Interviewer: What is the target, and where does the binder sit?

Designer: It is a Clostridium protein annotated as a phosphatidylinositol kinase, possibly just one domain of it. The binder, a 64-residue miniprotein, lays two helices and their adjoining loops across a face of beta strands. All structures and changes in binding here come from computation, not measurement.

Interviewer: The target sequence is: MSNFDFKNLKGANLKITKSEQTEEQHTHGGSYDGDLKDGKKNGFGIFTYSNGTRYIGYWKDNKFHGEGTLAYTNGELYQGSWVEDEMNGYGIYSWPDGERYVGEWKDGSKTGNGIYIWDNGDQFMGFWKEDNREGDGIMIYSDGEKIIGTWENDEFVKKLF

The starting binder is: MSRRDDDDDDEKREFIERLKRNLREVLDEAGEQRDTFRKRQREYGLGFDDDNYEAILNIDLDSL

Co-folded model of the target and the binder:
């Protein structure tokens, strides 16, 4: 039996990239086409959930691991690295309205260096911690204005220049 | 103008170069992932295009 259930996503509106792994991800119906080892998903495989959500990528002992793509039915998409079912390493998270984050991830959260692009063209480039802008960065507004400074818990704290 | 403005320009330039270096690593990784992603899409007919990668990889850090 090669099938694994996987749960539906959590919508990331408000540009929250912390998608919760829910118990539904492991109990939801679906089909698996891929490599197995000792009856567990290991290696490359495609899992299609009954709701249409798909994971295409690598697995380790029934968990997302390595390079993979998770495509939600609402148009959200994560393309990047995974560790133990969590976004971890480098990856791009995309929303259907055109917003994107590209950068580092740790345990499902935006972390380290990253670039966030809003659908109006505004951009933030800089440091992240637990999904919040944190530390040095630059805001680039769609009208061309740039603000170089520091952020703490997603709040602008100080202009540097 | 003042000497203070010249010093700030130097510090600003150094800050931006550091930021560009860190972000270049991010973009290089995205490019490698796109190459893997394109191969997989082709092999499995996934129906995604790579517009998300193209939008990201077109960011021009040298314009900062």
């Amino acid at each position: 039996m090669s099938n694994f259930d996987f749960k539906n996503l959590k919508g990331a509106n408000l540009k929250i990239t912390k998608s919760e792994q829910t118990e539904e991800q492991h109990t939801h119906g679906g089909s698996y086409d891929g490599d197995l080892k000792d009856g567990k998903k290991n290696g490359f495989g495609i899992f299609t959930y009954s709701n249409g959500t798909r994971y295409i990528g690598y697995w380790k002992d029934n968990k997302f691991h390595g390079e993979g793509t998770l495509a939600y039915t609402n148009g959200e998409l994560y393309q990047g690295s995974w560790v133990e079912d969590e976004m971890n390493g480098y990856g791009i998270y995309s929303w259907p309205d055109g917003e994107r984050y590209v950068g580092e991830w740790k345990d499902g959260s935006k972390t380290g260096n990253g670039i966030y692009i809003w659908d109006n063209g505004d951009q933030f480039m800089g440091f992240w911690k637990e999904d919040n802008r944190e530390g040095d960065g630059i805001m680039i507004y769609s009208d061309g204005e740039k603000i170089i400074g520091t952020w703490e818990n997603d709040e602008f704290v100080k202009k540097l220049f | 103008m003042s000497r203070r403005d010249d010093d700030d320009d130097d510090e600003k330039r150094e800050f931006i170069e550091r930021l560009k270096r860190n972000l270049r690593e991010v973009l290089d990784e995205a490019g490698e992932q796109r190459d893997t992603f394109r191969k997989r899409q082709r092999e499995y007919g996934l129906g995604f295009d790579d517009d998300n990668y193209e939008a990201i990889l077109n960011i021009d850090l040298d314009s900062l």

Each round edits the incumbent, the best design so far. Does L19→F improve binding?

Designer: No, predicted binding worsens. In the binder's first helix, L19 rests on target I138. Phenylalanine also reaches target M125, G126, D136 and G137, but the ring may be too bulky to sit comfortably.

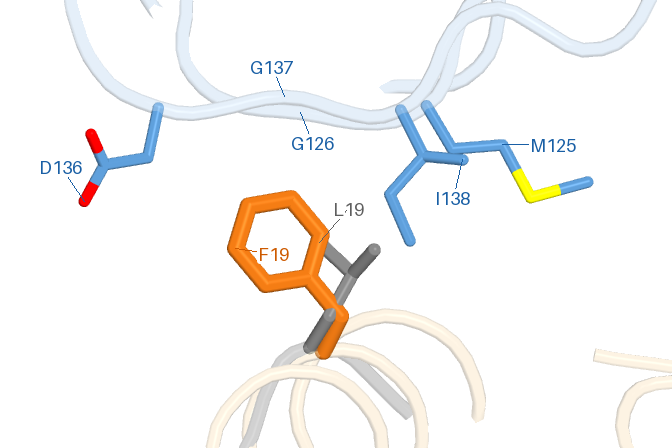
L19→F near target M125, D136 and I138, with the old side chain gray, the new one orange and target residues blue. Each close-up shows one of several predicted models, with close polar atoms joined by dashes; the text goes by what most predictions agree on, which may be fewer bonds.

Interviewer: Would Y44→E help or hurt?

Designer: Neither, really, in the prediction. Late in the first helix, binder Y44 touches target F44 and I46. Glutamate keeps only F44, so the ring seems dispensable. Tyrosine stays.

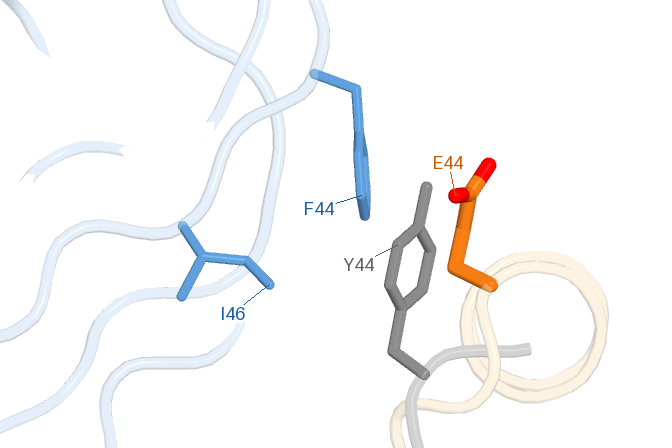
Y44→E beside target F44 and I46.

Interviewer: True or false: A30→L strengthens binding.

Designer: True, predicted binding improves. Alanine, midway along the first helix, hardly reaches target I92 and V102. Leucine settles against target Y90, G91 and I92, probably filling the hollow above the glycine. It joins the incumbent.

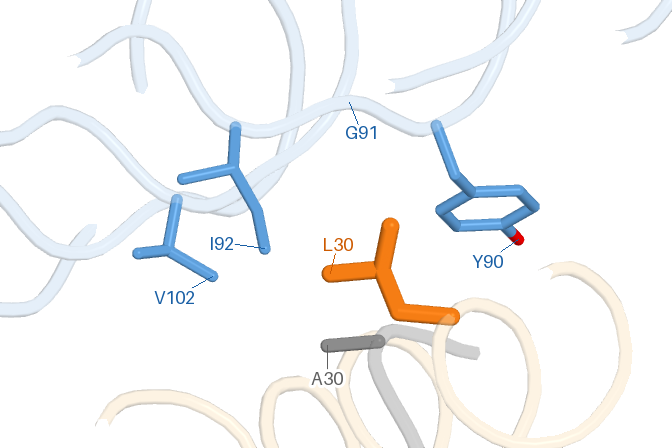
A30→L among target Y90, G91, I92 and V102.

Interviewer: Suppose we introduce Q41→Y. What happens?

Designer: Predicted binding increases, and the edit is kept. This first-helix glutamine only grazes target F44. Tyrosine lies against target I56 and hydrogen-bonds to T69, plausibly suiting a patch that mixes nonpolar and polar groups. Binder F37 also shifts toward target Q79 and G80.

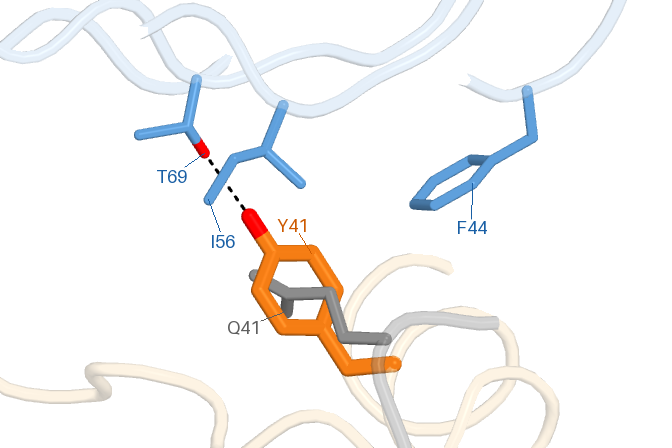
Q41→Y with target F44, I56 and T69.

Interviewer: Does F15→R/V26→F/Y44→L improve complementarity?

Designer: No, predicted binding is far worse. In the first helix, binder F15 covers target D136, I148 and F161. Arginine trades that packing for a salt bridge to D136 and contacts with target T150 and L160, but approaches the like-charged K158. Binder F26 swaps target E104 for I115, while binder L44 still touches target F44. Lost packing or crowding could be responsible, but no single edit can be blamed.

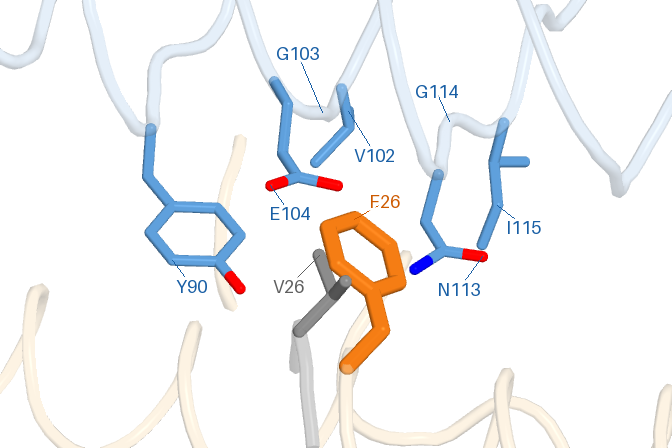
V26→F amid target Y90, G103, N113 and I115.

Interviewer: Does D8→G improve binding?

Designer: No, the prediction is roughly neutral. Early in the first helix, the aspartate just brushes target F161, and glycine makes no lasting contact. There seems little to lose, and the incumbent stands.

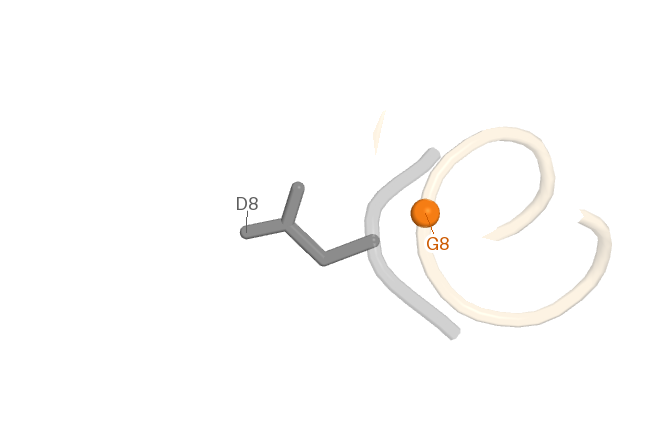
D8→G, with no target residue close enough to draw.

Interviewer: Would F48→L help or hurt?

Designer: It is predicted to hurt. In the loop between the helices, F48 only skims target Q79, and leucine has no stable contact. Binder D49 loses its backbone hydrogen bond to Q79, so the ring may support the loop's shape.

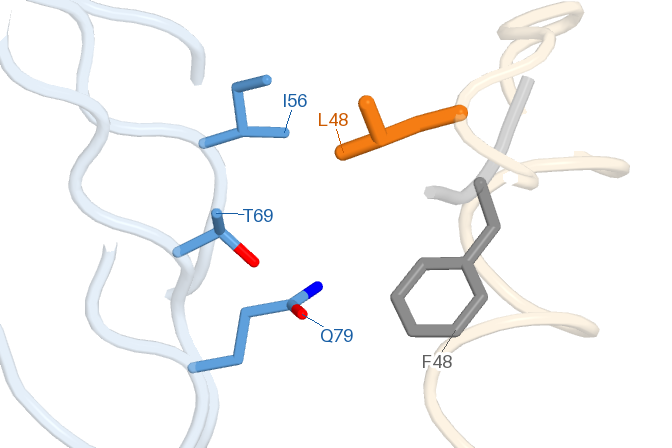
F48→L near target I56, T69 and Q79.

Interviewer: True or false: Y41→T strengthens binding.

Designer: False; predicted binding weakens. Threonine gives up the packing on target I56 and the hydrogen bond to T69, hardly reaching even target F44. It seems too short to span the gap.

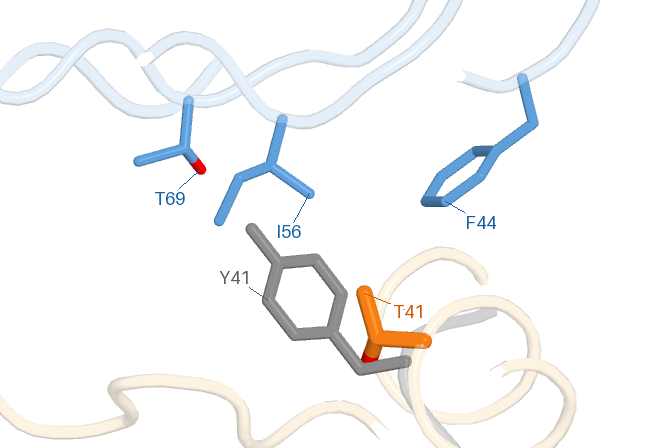
Y41→T opposite target F44, I56 and T69.

Interviewer: What happens with V26→G?

Designer: Predicted binding falls sharply. Valine nestles against target Y90, G103, E104 and N113, whereas glycine keeps only a glancing touch on Y90. That probably leaves a cavity and may also loosen the helix.

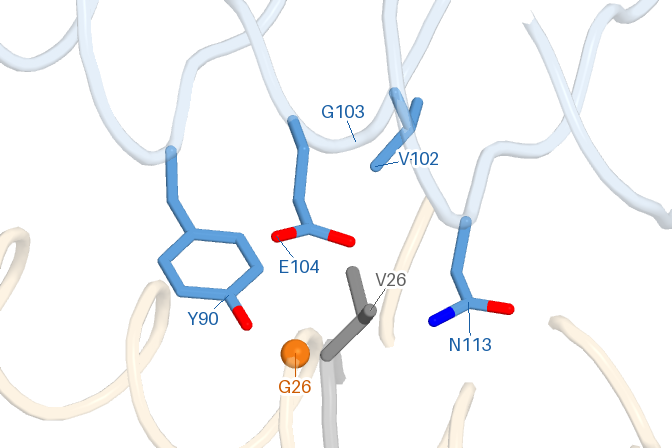
V26→G over target Y90, G103, E104 and N113.

Interviewer: Does L23→Y/Y41→I/Y44→E improve complementarity?

Designer: No, modelled binding is much worse. In the first helix, tyrosine at 23 keeps leucine's contacts with target G114 and I115, but exchanges N113 and M125 for V102. Binder I41 still meets target I56 but cannot hydrogen-bond to T69. Binder E44 keeps target F44 and was neutral alone earlier, so suspicion falls on the other two.

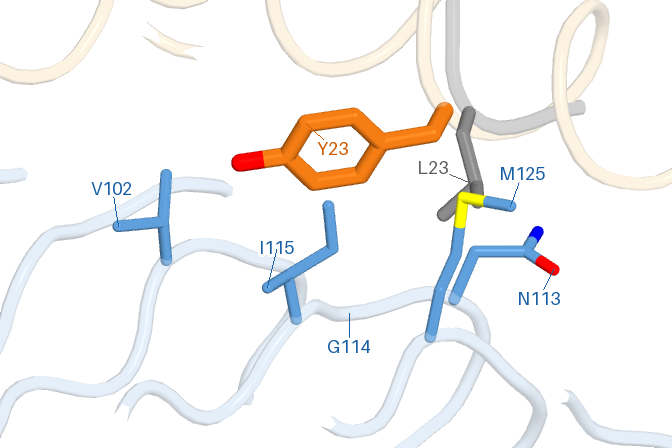
L23→Y among target V102, N113, G114, I115 and M125.

Interviewer: Does F37→M/A55→F/I56→V improve binding?

Designer: Yes, predicted binding improves, and all three enter the incumbent. In the first helix, methionine keeps target E67 but drops phenylalanine's contacts with G68, Q79 and G80. In the second, binder F55 adds target I117 to alanine's contact with R100, and binder V56 touches target I92 as well as V102. The second helix may sit more snugly, though the credit belongs to the set.

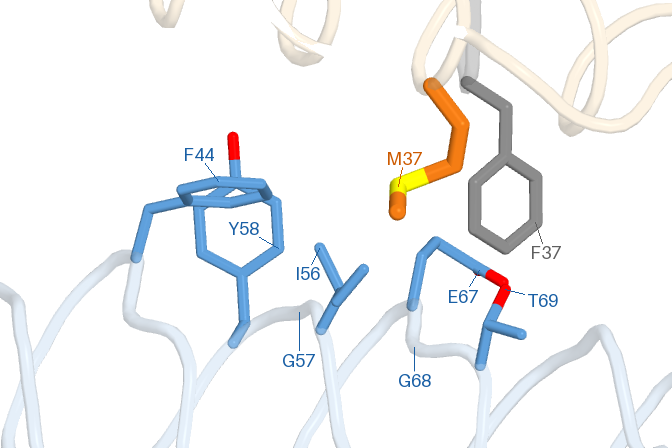
F37→M near target F44, I56, E67, G68 and T69.

Interviewer: Would D7→S help or hurt?

Designer: Neither, by the prediction. Near the binder's N-terminus, neither side chain holds a contact with the target, so removing the charge appears to matter little. Aspartate remains.

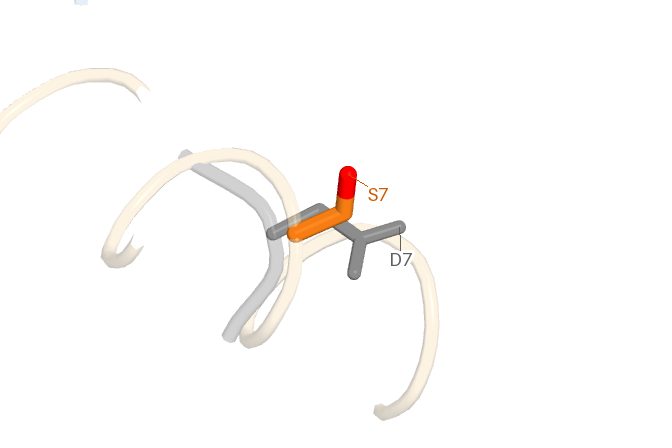
D7→S, with no target residue near enough to show.

Interviewer: True or false: Y44→R strengthens binding.

Designer: False; predicted binding is essentially unchanged. Arginine touches target F44 just as tyrosine does. With glutamate also neutral, this position seems indifferent to charge. The edit is not kept.

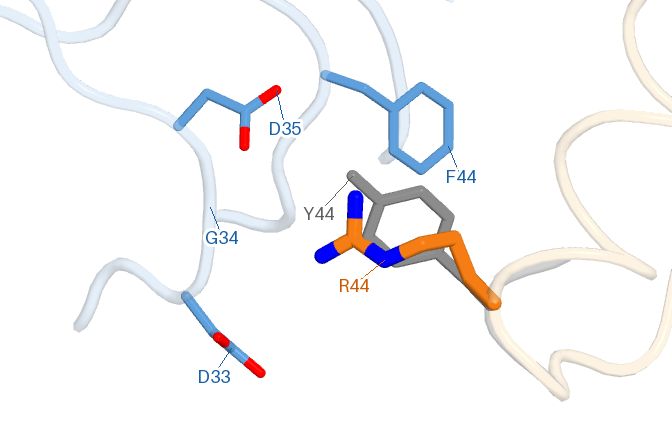
Y44→R near target D33, G34, D35 and F44.

Interviewer: Suppose we introduce T36→R.

Designer: Predicted binding stays put, as does the incumbent. This first-helix threonine has no steady partner, while arginine forms a salt bridge with target E67. Binder Q33 loses its hydrogen bond to that glutamate, so one polar interaction may simply replace another.

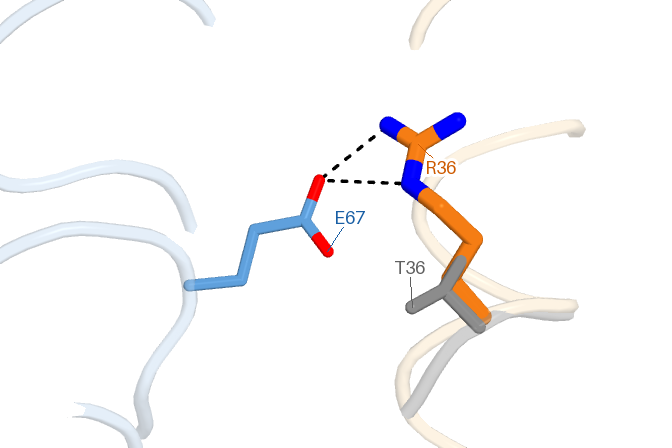
T36→R beside target E67.

Interviewer: Does E25→I/V26→H/L30→N improve complementarity?

Designer: No, predicted binding worsens greatly. Binder position 25 loses its faint touch on target Y90. Binder H26 hydrogen-bonds to target E104 but leaves G103 and N113, and binder N30 keeps only Y90, losing G91 and I92. Polar groups probably suit these close-packed spots poorly, though the effects cannot be separated.

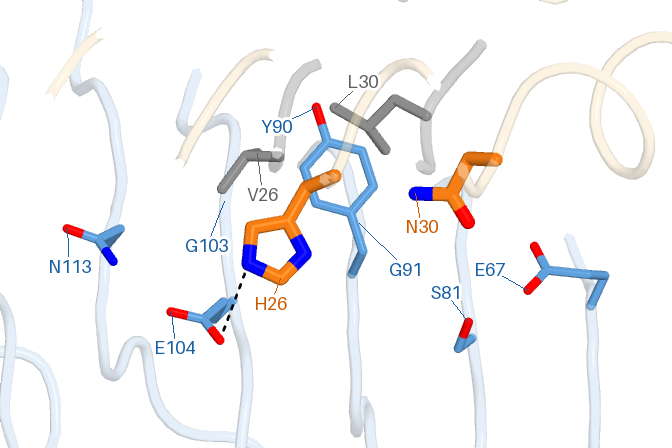
V26→H and L30→N around target Y90, G91, G103, E104 and N113.

Interviewer: Does V56→K improve binding?

Designer: No, it makes predicted binding far worse. Binder V56 sits on target I92 and V102. Lysine leaves both and merely grazes target R100, another positive residue, while contacts rearrange elsewhere. A charge seems unwelcome on this nonpolar patch.

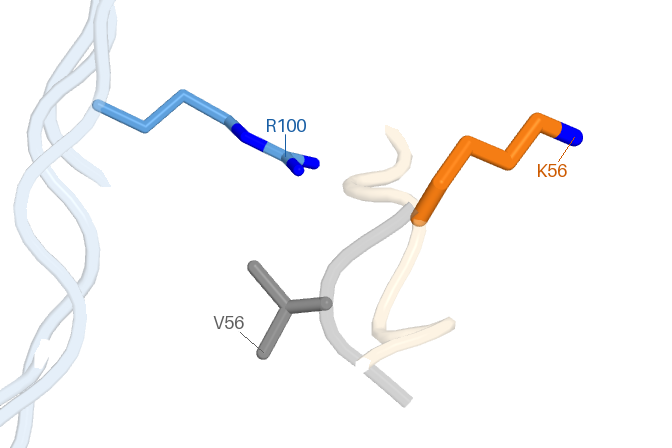
V56→K near target R100, with the old binder laid onto the new pose.

Interviewer: Would L30→F/Y53→W/F55→L help or hurt?

Designer: Hurt, according to the prediction. Binder F30 adds target V102 to leucine's contacts. In the second helix, W53 meets target Q79 and I92 as tyrosine does, and L55 keeps target R100 but loses I117. The backbone hydrogen bond from binder D49 to target Q79 also goes. Crowding by larger rings and the lost I117 contact are both plausible causes.

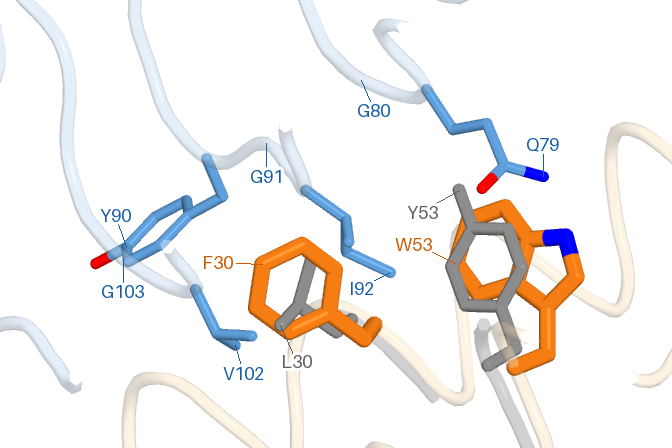
L30→F and Y53→W by target Q79, Y90, G91, I92 and V102.

Interviewer: True or false: N22→S/R40→I/I59→L strengthens binding.

Designer: False; predicted binding is about the same. In the first helix, serine nearly loses asparagine's contact with target N113, and isoleucine keeps arginine's packing on target F44 and Y58 without the hydrogen bond to Y58. In the binder's tail, L59 adds target I117 to I115. Gains and losses may cancel, and none of the edits is kept.

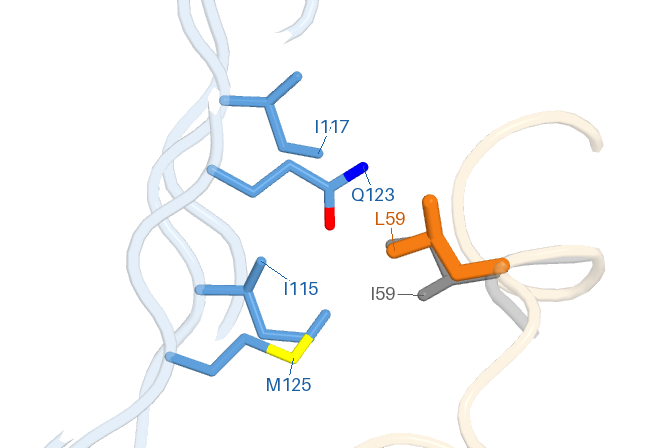
I59→L beside target I115, I117, Q123 and M125.

Interviewer: Which design is best overall?

Designer: The one carrying A30→L/F37→M/Q41→Y/A55→F/I56→V. It is predicted to bind far better than the start, with a confidently modelled interface.

Its sequence is: MSRRDDDDDDEKREFIERLKRNLREVLDELGEQRDTMRKRYREYGLGFDDDNYEFVLNIDLDSL

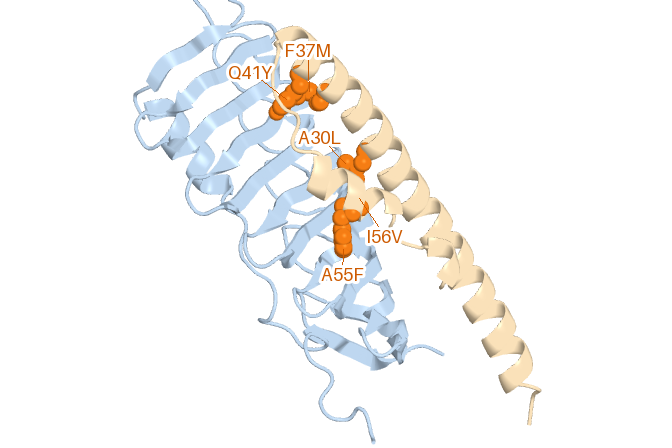
The final complex, with the target pale blue, the binder pale orange and side chains that differ from the start as orange spheres.

Interviewer: So what does this target want from a binder?

Designer: The predictions favor nonpolar side chains sized to fit its strands. Along the binder's first helix, that means leucine at 19 against target M125 and I138, valine at 26 over target G103, and leucine at 30 over target Y90, G91 and I92. Binder F15 and L23 extend that stripe, though they were changed only alongside other edits. Tyrosine suits binder position 41, reaching target I56, and phenylalanine suits 48 in the loop.

In the second helix, they favor a compact nonpolar residue at 56, on target I92 and V102, with V56, F55 and the first helix's M37 supported as a set. Binder Q33 and N52 supply hydrogen bonds, while positions 7, 8, 36 and 44 tolerate the single edits tried. The predictions argue against a ring at 19, shrinking 26, 41 or 48, and a charge at 56. Extra contacts or a new salt bridge do not by themselves mean better predicted binding.